The target is a bacterial heme-binding protein.

Target sequence: MKLIVPAHSISDEAAHTAVAAAVARGRELGCAMNAAVVDHGGNLVAFLRASGAFLPSIAIAQDKAYTAAAFGMSTDTLCRGVSEPAVLRDGIAARPGVVLFGGGFPIVVEGQVVGGIGCSGGSEDHDRACAQAGITAIGASPGD

Starting binder sequence: STDEKLAAMNIEEAAAFIRSEDRYFREHTGIPPEEINLRVEVLLNFYRKAHGEEAAEEARRLL

Co-folded model of the target and the binder:
Amino acid sequence: MKLIVPAHSISDEAAHTAVAAAVARGRELGCAMNAAVVDHGGNLVAFLRASGAFLPSIAIAQDKAYTAAAFGMSTDTLCRGVSEPAVLRDGIAARPGVVLFGGGFPIVVEGQVVGGIGCSGGSEDHDRACAQAGITAIGASPGD
Amino acid sequence: STDEKLAAMNIEEAAAFIRSEDRYFREHTGIPPEEINLRVEVLLNFYRKAHGEEAAEEARRLL
Repeated sequence: MKLIVPAHSISDEAAHTAVAAAVARGRELGCAMNAAVVDHGGNLVAFLRASGAFLPSIAIAQDKAYTAAAFGMSTDTLCRGVSEPAVLRDGIAARPGVVLFGGGFPIVVEGQVVGGIGCSGGSEDHDRACAQAGITAIGASPGD
Repeated sequence: STDEKLAAMNIEEAAAFIRSEDRYFREHTGIPPEEINLRVEVLLNFYRKAHGEEAAEEARRLL
């Protein structure tokens, strides 16, 4: 029995760069974004709130990042996976920290999920674009 | 995408994929086990949506 295993997590420097780029993309799109990055265990590493971003979106951005890391899939993909039956959807949606709408992506490096990013503060399309911009800025790939 | 991959798999392939994904998450992430267990249920539900209840239950049996 192995007592320990290697794991890879996003660095704090990469996480900081990602949330900064995500917020900057929001400004280009005309929205004030909250952006969060969590590590491979779902722990918050970086967060940036654009000036004027909605307060409820603070927790939502963090929940999107957590959801994406925890399920290893974008919040859009998870939504499709649980959209029916209703008992599964309702059960998953009721869990604290789980979000079933767009704007959360796994952060993938060399085929491994090393964290998650979440954005909230605009339309779902804007939230997705901002999260993807954060991932692109650090040279990582968005998970599906 | 994960849902498209599972939709293209037969039952044995789906079970192997889900086992591999489950092992990866337990061994290479710090995600709590209860969330990893839920992820397995989501993967099985993708398979059920594509191939029906009987196929998904057989895939589950092979896990």

All structures and changes in binding described here were predicted by computer, and none was measured.

The first trial combined E34L+F46A in the binder's third helix. E34 only grazed the target's R95, while F46 lay against its M73, T77, R80 and G81. The variant was predicted to bind far worse than the starting design, and no reliable complex emerged. Shrinking the phenylalanine probably left a gap, though E34L may have contributed.

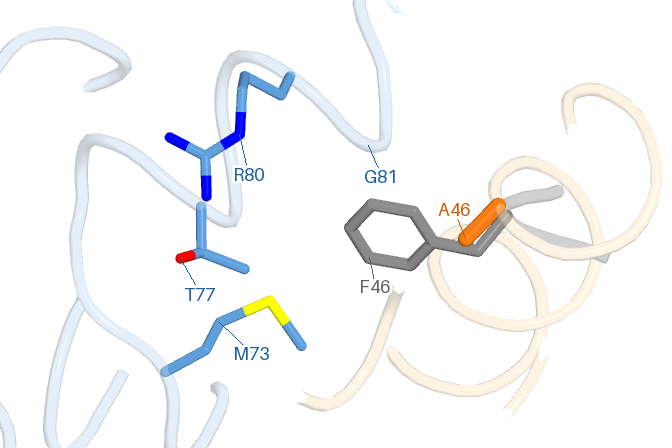
F46A beside the target's M73, T77, R80 and G81, with the old side chain gray, the new one orange and target residues blue. These views use one predicted model apiece and draw its polar contacts as dashes; the text goes by what most predictions agree on, which may be fewer bonds.

Trial 2 replaced that same phenylalanine alone, with F46M. Predicted binding improved, making this the running best. Methionine kept the contacts with the target's M73, T77 and G81 but not R80, and the binder's Y24 lost its packing against the target's Q112. A flexible nonpolar chain may have fitted this surface more comfortably than a rigid ring.

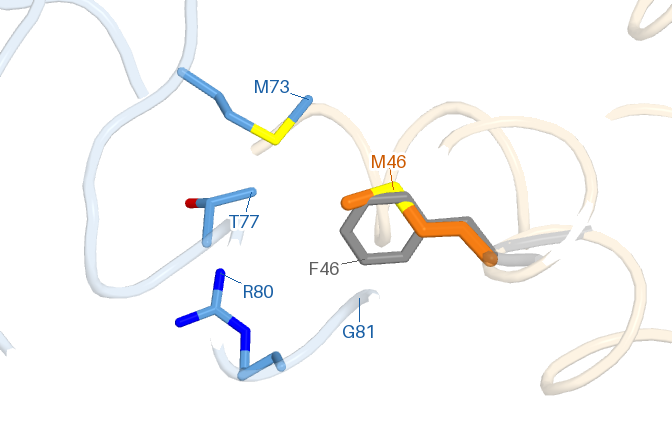
F46M with the target's M73, T77, R80 and G81.

Trial 3 tested E35Q, also in the third helix, where the glutamate hydrogen-bonded to the target's Y66 and formed a salt bridge with its R95. The design was predicted to bind worse than the running best. Glutamine preserved the hydrogen bond, but being neutral, it gave up the salt bridge. Losing that hold on R95 with nothing in exchange was the likely cost.

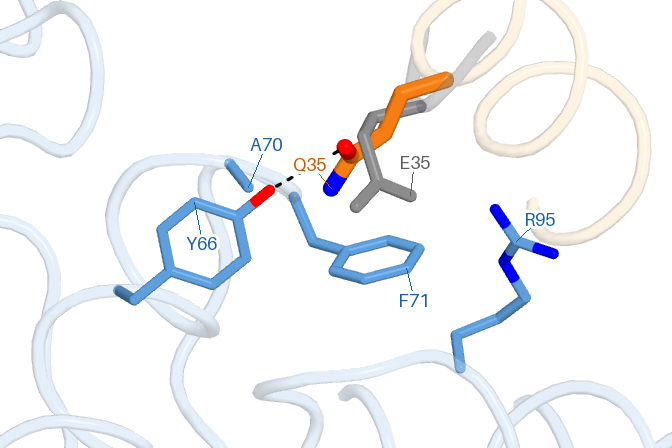
E35Q with the target's Y66, A70, F71 and R95.

Next came T2Y+R39I. T2, in the first helix, brushed the target's T77 and D144; R39, in the third, rested against the target's F71 and hydrogen-bonded to its backbone. Predicted binding fell sharply, and the binder could not be placed with confidence. Branched isoleucine may have sat poorly beside F71, but its effect could not be separated from the tyrosine's.

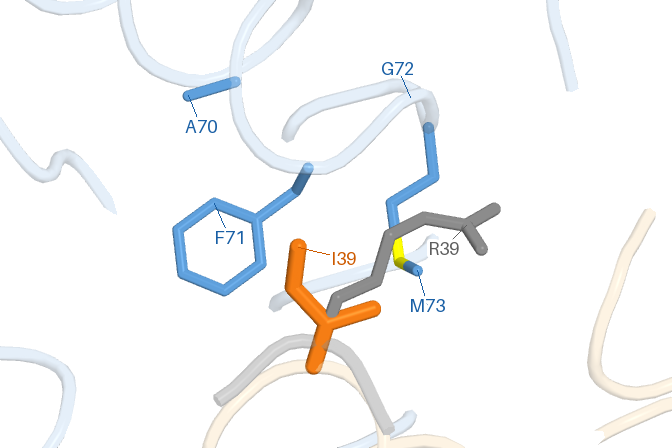
R39I with the target's A70, F71, G72 and M73.

Trial 5, E35Y+R39M, replaced both the glutamate that held the target's Y66 and R95 and the arginine beside its F71. The pair was predicted to bind better and was carried forward. Y35 nestled against the target's Y66, F71 and R95 and hydrogen-bonded to the backbone of P96. M39 stayed against F71 without arginine's hydrogen bond, and the binder's Y24 regained its contact with the target's Q112. The tyrosine's broad packing plausibly made up for the salt bridge, although either substitution could have driven the gain.

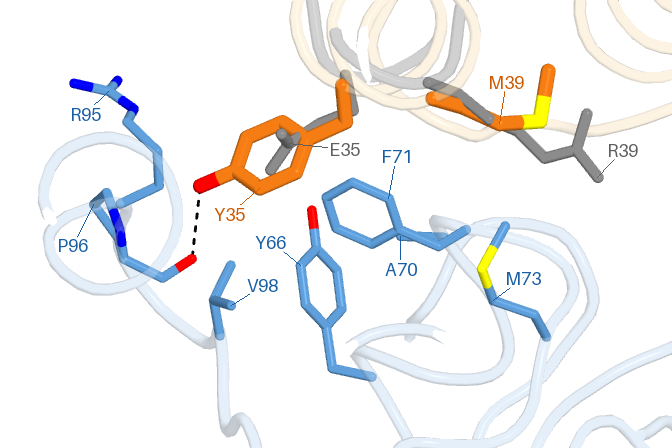
E35Y+R39M with the target's Y66, A70, F71, M73, R95, P96 and V98.

In trial 6, S1A+L38Q changed the N-terminal serine, which touched and hydrogen-bonded to the target's D144, and a third-helix leucine seated among the target's F71, I92 and R95. The prediction was much worse, with no dependable binding arrangement. A polar amide in that largely greasy spot was the likelier culprit, though S1A was not tested alone.

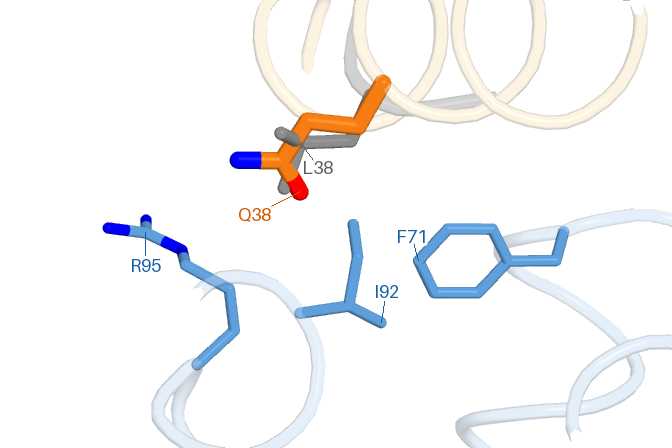
L38Q with the target's F71, I92 and R95.

Trial 7 was T29P+Y35M. T29, in the loop before the third helix, lightly touched the target's H40, while Y35 engaged its Y66, F71, R95 and P96. This design was predicted to bind far worse. M35 retained only F71. P29 met the target's V5 and made a backbone hydrogen bond to H40, and the binder's H28 reached the target's A7, but the binder's G30 lost its hydrogen bonds to H40. Both the missing ring and the altered loop may have hurt.

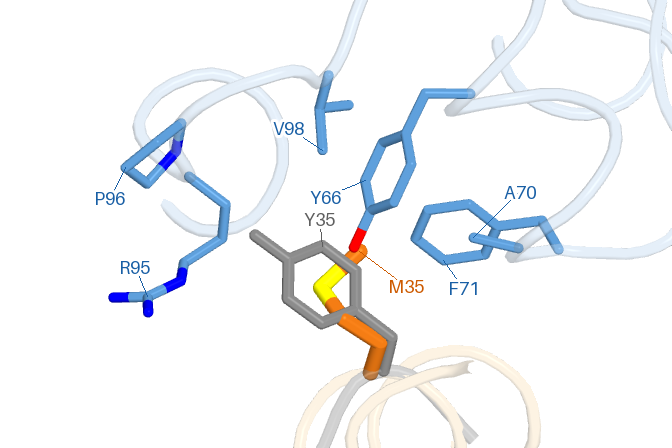
Y35M with the target's Y66, A70, F71, R95, P96 and V98.

Y35R+R48N, in trial 8, replaced the same tyrosine along with a third-helix arginine that formed a salt bridge to the target's E84. Modelled binding dropped steeply. R35 kept the hydrogen bond to the target's P96 but none of the ring's packing, and it brought a positive charge near the target's R95. The shorter, neutral N48 made no lasting contact. Either loss could have explained the result.

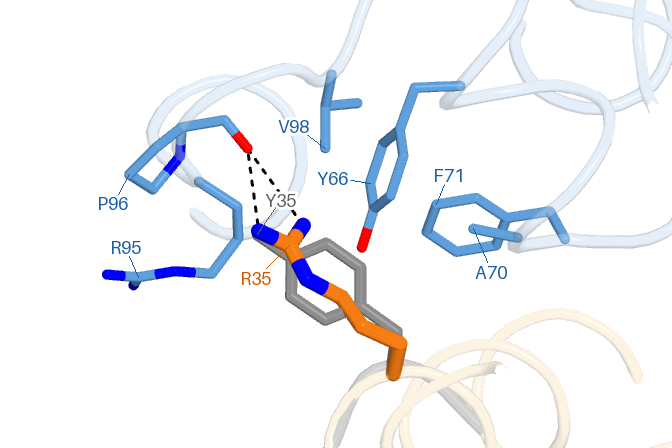
Y35R with the target's Y66, A70, F71, R95, P96 and V98.

Trial 9 paired H28F+M39L. H28, at the end of the second helix, leaned on the target's P6 and hydrogen-bonded to its backbone; M39 lay against the target's F71. The variant was predicted to bind much worse. L39 still met F71, and F28 touched the target's V5 and P6 but could not replace histidine's hydrogen bond. The binder also lost the bonds from G30 to the target's H40 and the packing of Y24 against its Q112, suggesting that this end of the interface had shifted.

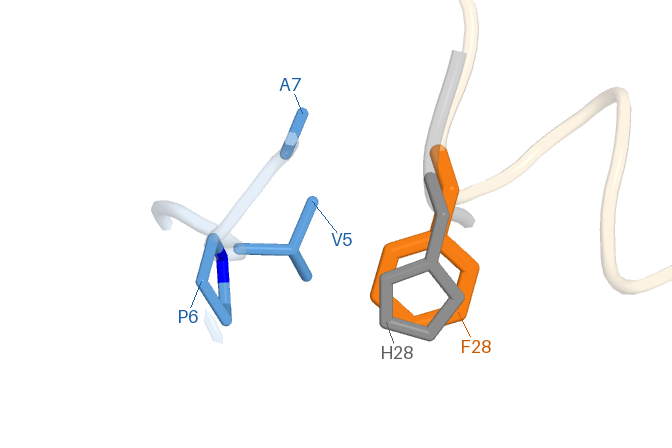
H28F with the target's V5, P6 and A7.

Trial 10 made the single substitution I31M, at a loop residue tucked against the target's G41 and A70. Predicted binding was far worse. Methionine kept those partners and added the target's Y66 and A69, so the contacts did not explain the decline. Perhaps the compact, branched isoleucine was better at holding the loop in shape.

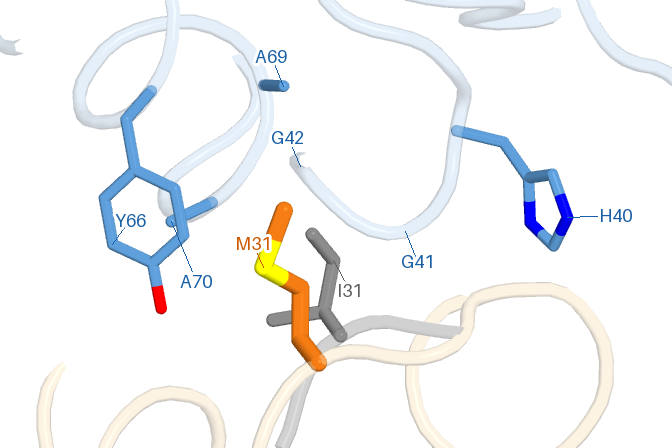
I31M with the target's H40, G41, G42, Y66, A69 and A70.

Trial 11 introduced Y47V+K49M in the third helix. Y47 had no persistent target contact, whereas K49 hydrogen-bonded to the target's S83 and the backbone of R80 and lay along E84. The design was predicted to bind better and became the running best. V47 likewise had no partner, and M49 kept only the packing against E84. However, the binder's V42 gained contact with the target's G81, and the binder's R48 hydrogen-bonded to the E84 backbone. The helix may have settled more snugly, through either substitution.

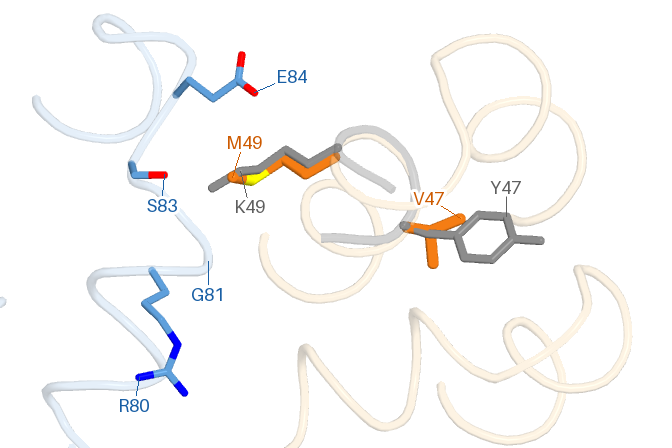
Y47V+K49M with the target's R80, G81, S83 and E84.

In trial 12, T29S+M39R altered the threonine skimming the target's H40 and the methionine against its F71. This was predicted to bind worse. R39 recovered its original hydrogen bond to the F71 backbone, and S29 still only brushed H40. The binder's Y24 switched its hydrogen bond from the target's V113 to Q112, and the binder's G30 lost its bonds to H40. Those rearrangements may have outweighed the restored bond.

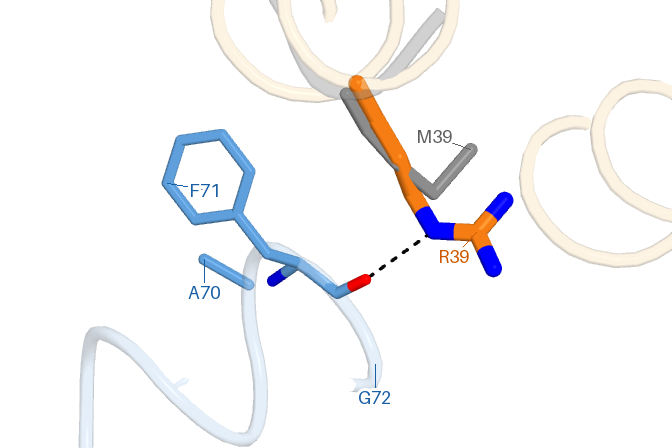
M39R with the target's A70, F71 and G72.

Trial 13 tried F17Y+L43M. F17, in the second helix, had no regular target partner, and L43, in the third, scarcely reached the target's M73. Predicted binding was essentially unchanged, so the running best stood. The new residues were just as uninvolved, as might be expected of conservative changes outside the main contact surface.

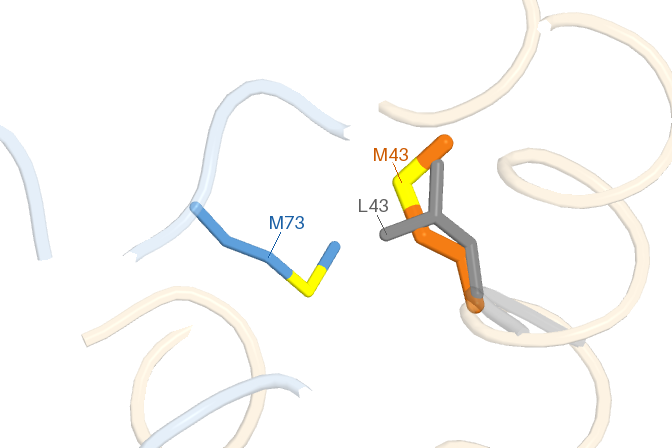
L43M with the target's M73.

T29L+M49H followed in trial 14, changing the threonine near the target's H40 and the methionine along its E84. The variant was predicted to bind far worse. L29 pressed against the target's H40 and V113, while H49 touched its G81 and E84 and hydrogen-bonded to the latter. These added contacts offered no explanation, though a bulkier residue at 29 might have strained the loop.

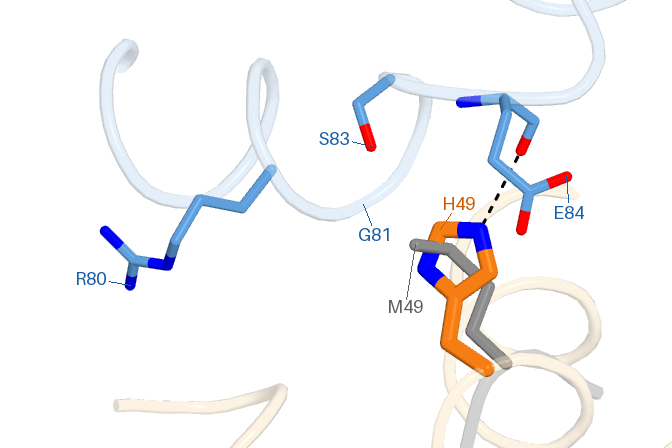
M49H with the target's R80, G81, S83 and E84.

Trial 15 placed E21Q+E27I in the second helix. E21 made no sustained target contact, and E27 only skimmed the target's V5 and P6. Predicted binding improved, and both substitutions were kept. Q21 remained without a partner, while I27 settled against V5. A nonpolar side chain probably suited that valine better than a carboxylate did, although removing the charge at 21 may also have helped.

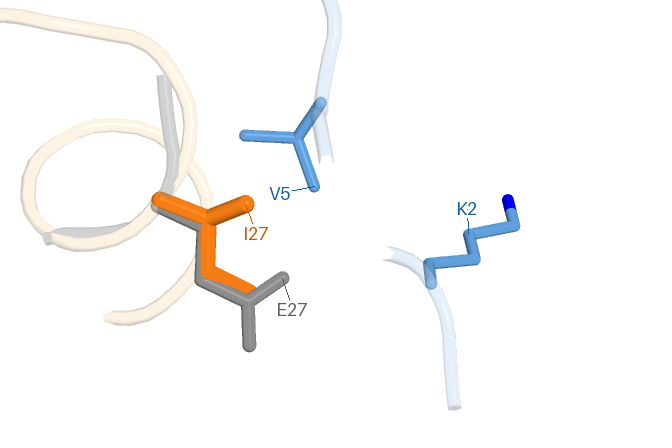
E27I with the target's K2 and V5.

Trial 16 was S1H+T29N. S1 hydrogen-bonded to the target's R80 and D144, and T29 sat at the fringe of its H40. The design was predicted to bind much worse. H1 touched D144 without either hydrogen bond, and N29 had no stable contact. The binder's I31, E34 and Y35 gained interactions with the target's G41, R95 and V98, respectively. But the binder's H28 let go of the target's P6, and G30 lost its backbone-to-backbone bond with the target's H40, losses that apparently mattered more.

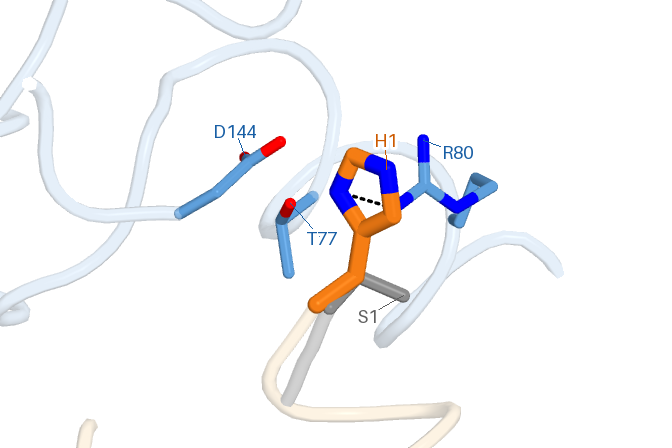
S1H with the target's T77, R80 and D144.

Trial 17 combined K5L+M39P. K5, in the first helix, made glancing contact with the target's D144, and M39 rested on its F71. Predicted binding was far worse, with no trustworthy placement of the binder. Proline lacks the backbone NH that a helix needs, so it probably distorted the third helix, though K5L may have shared the blame.

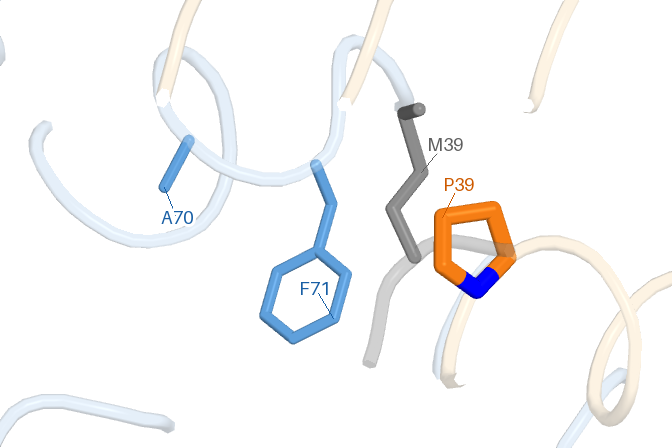
M39P with the target's A70 and F71.

The best design overall came from trial 15 and carried E21Q+E27I+E35Y+R39M+F46M+Y47V+K49M. It was predicted to bind far better than the start, with a confidently modelled interface.

Final binder sequence: STDEKLAAMNIEEAAAFIRSQDRYFRIHTGIPPEYINLMVEVLLNMVRMAHGEEAAEEARRLL

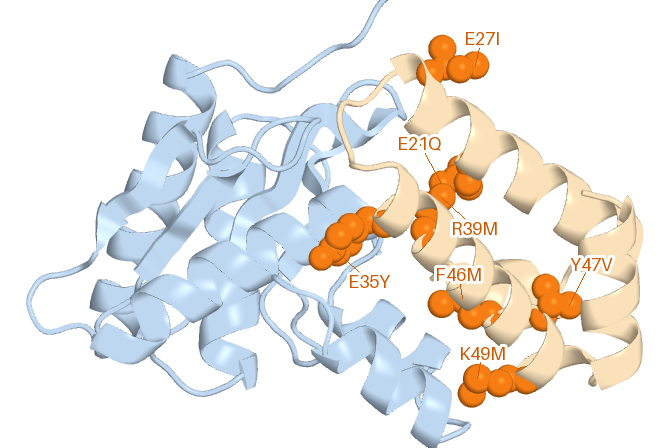
The final complex, with the target pale blue, the binder pale orange and side chains that differ from the start shown as orange spheres.

For this target, the predictions favored an intact binder helix with a mostly nonpolar face. Tyrosine at 35, leucine at 38, methionine at 39 and valine at 42 surrounded the target's F71, while methionine at 46 did better than phenylalanine against its M73, T77 and G81. Farther along, the binder's N45, R48 and M49 met the target's E84 through hydrogen bonding, a salt bridge and packing.

Around that helix, the favored design kept the binder's S1 and D3 as polar partners for the target's R80, and Y24 and F25 as aromatic contacts near its V113. It had nonpolar I27 against the target's V5 and hydrogen-bonding H28 at its P6. The binder loop did best unchanged, with T29 in place, G30 bonded to the target's H40 and I31 against its G41 and A70.

The predictions argued against disturbing that loop, giving up contact with the target's R95 at binder position 35, or using a tiny residue at 46, a polar one at 38 or proline at 39, although most of this evidence came from paired substitutions. Extra contacts alone did not ensure better predicted binding.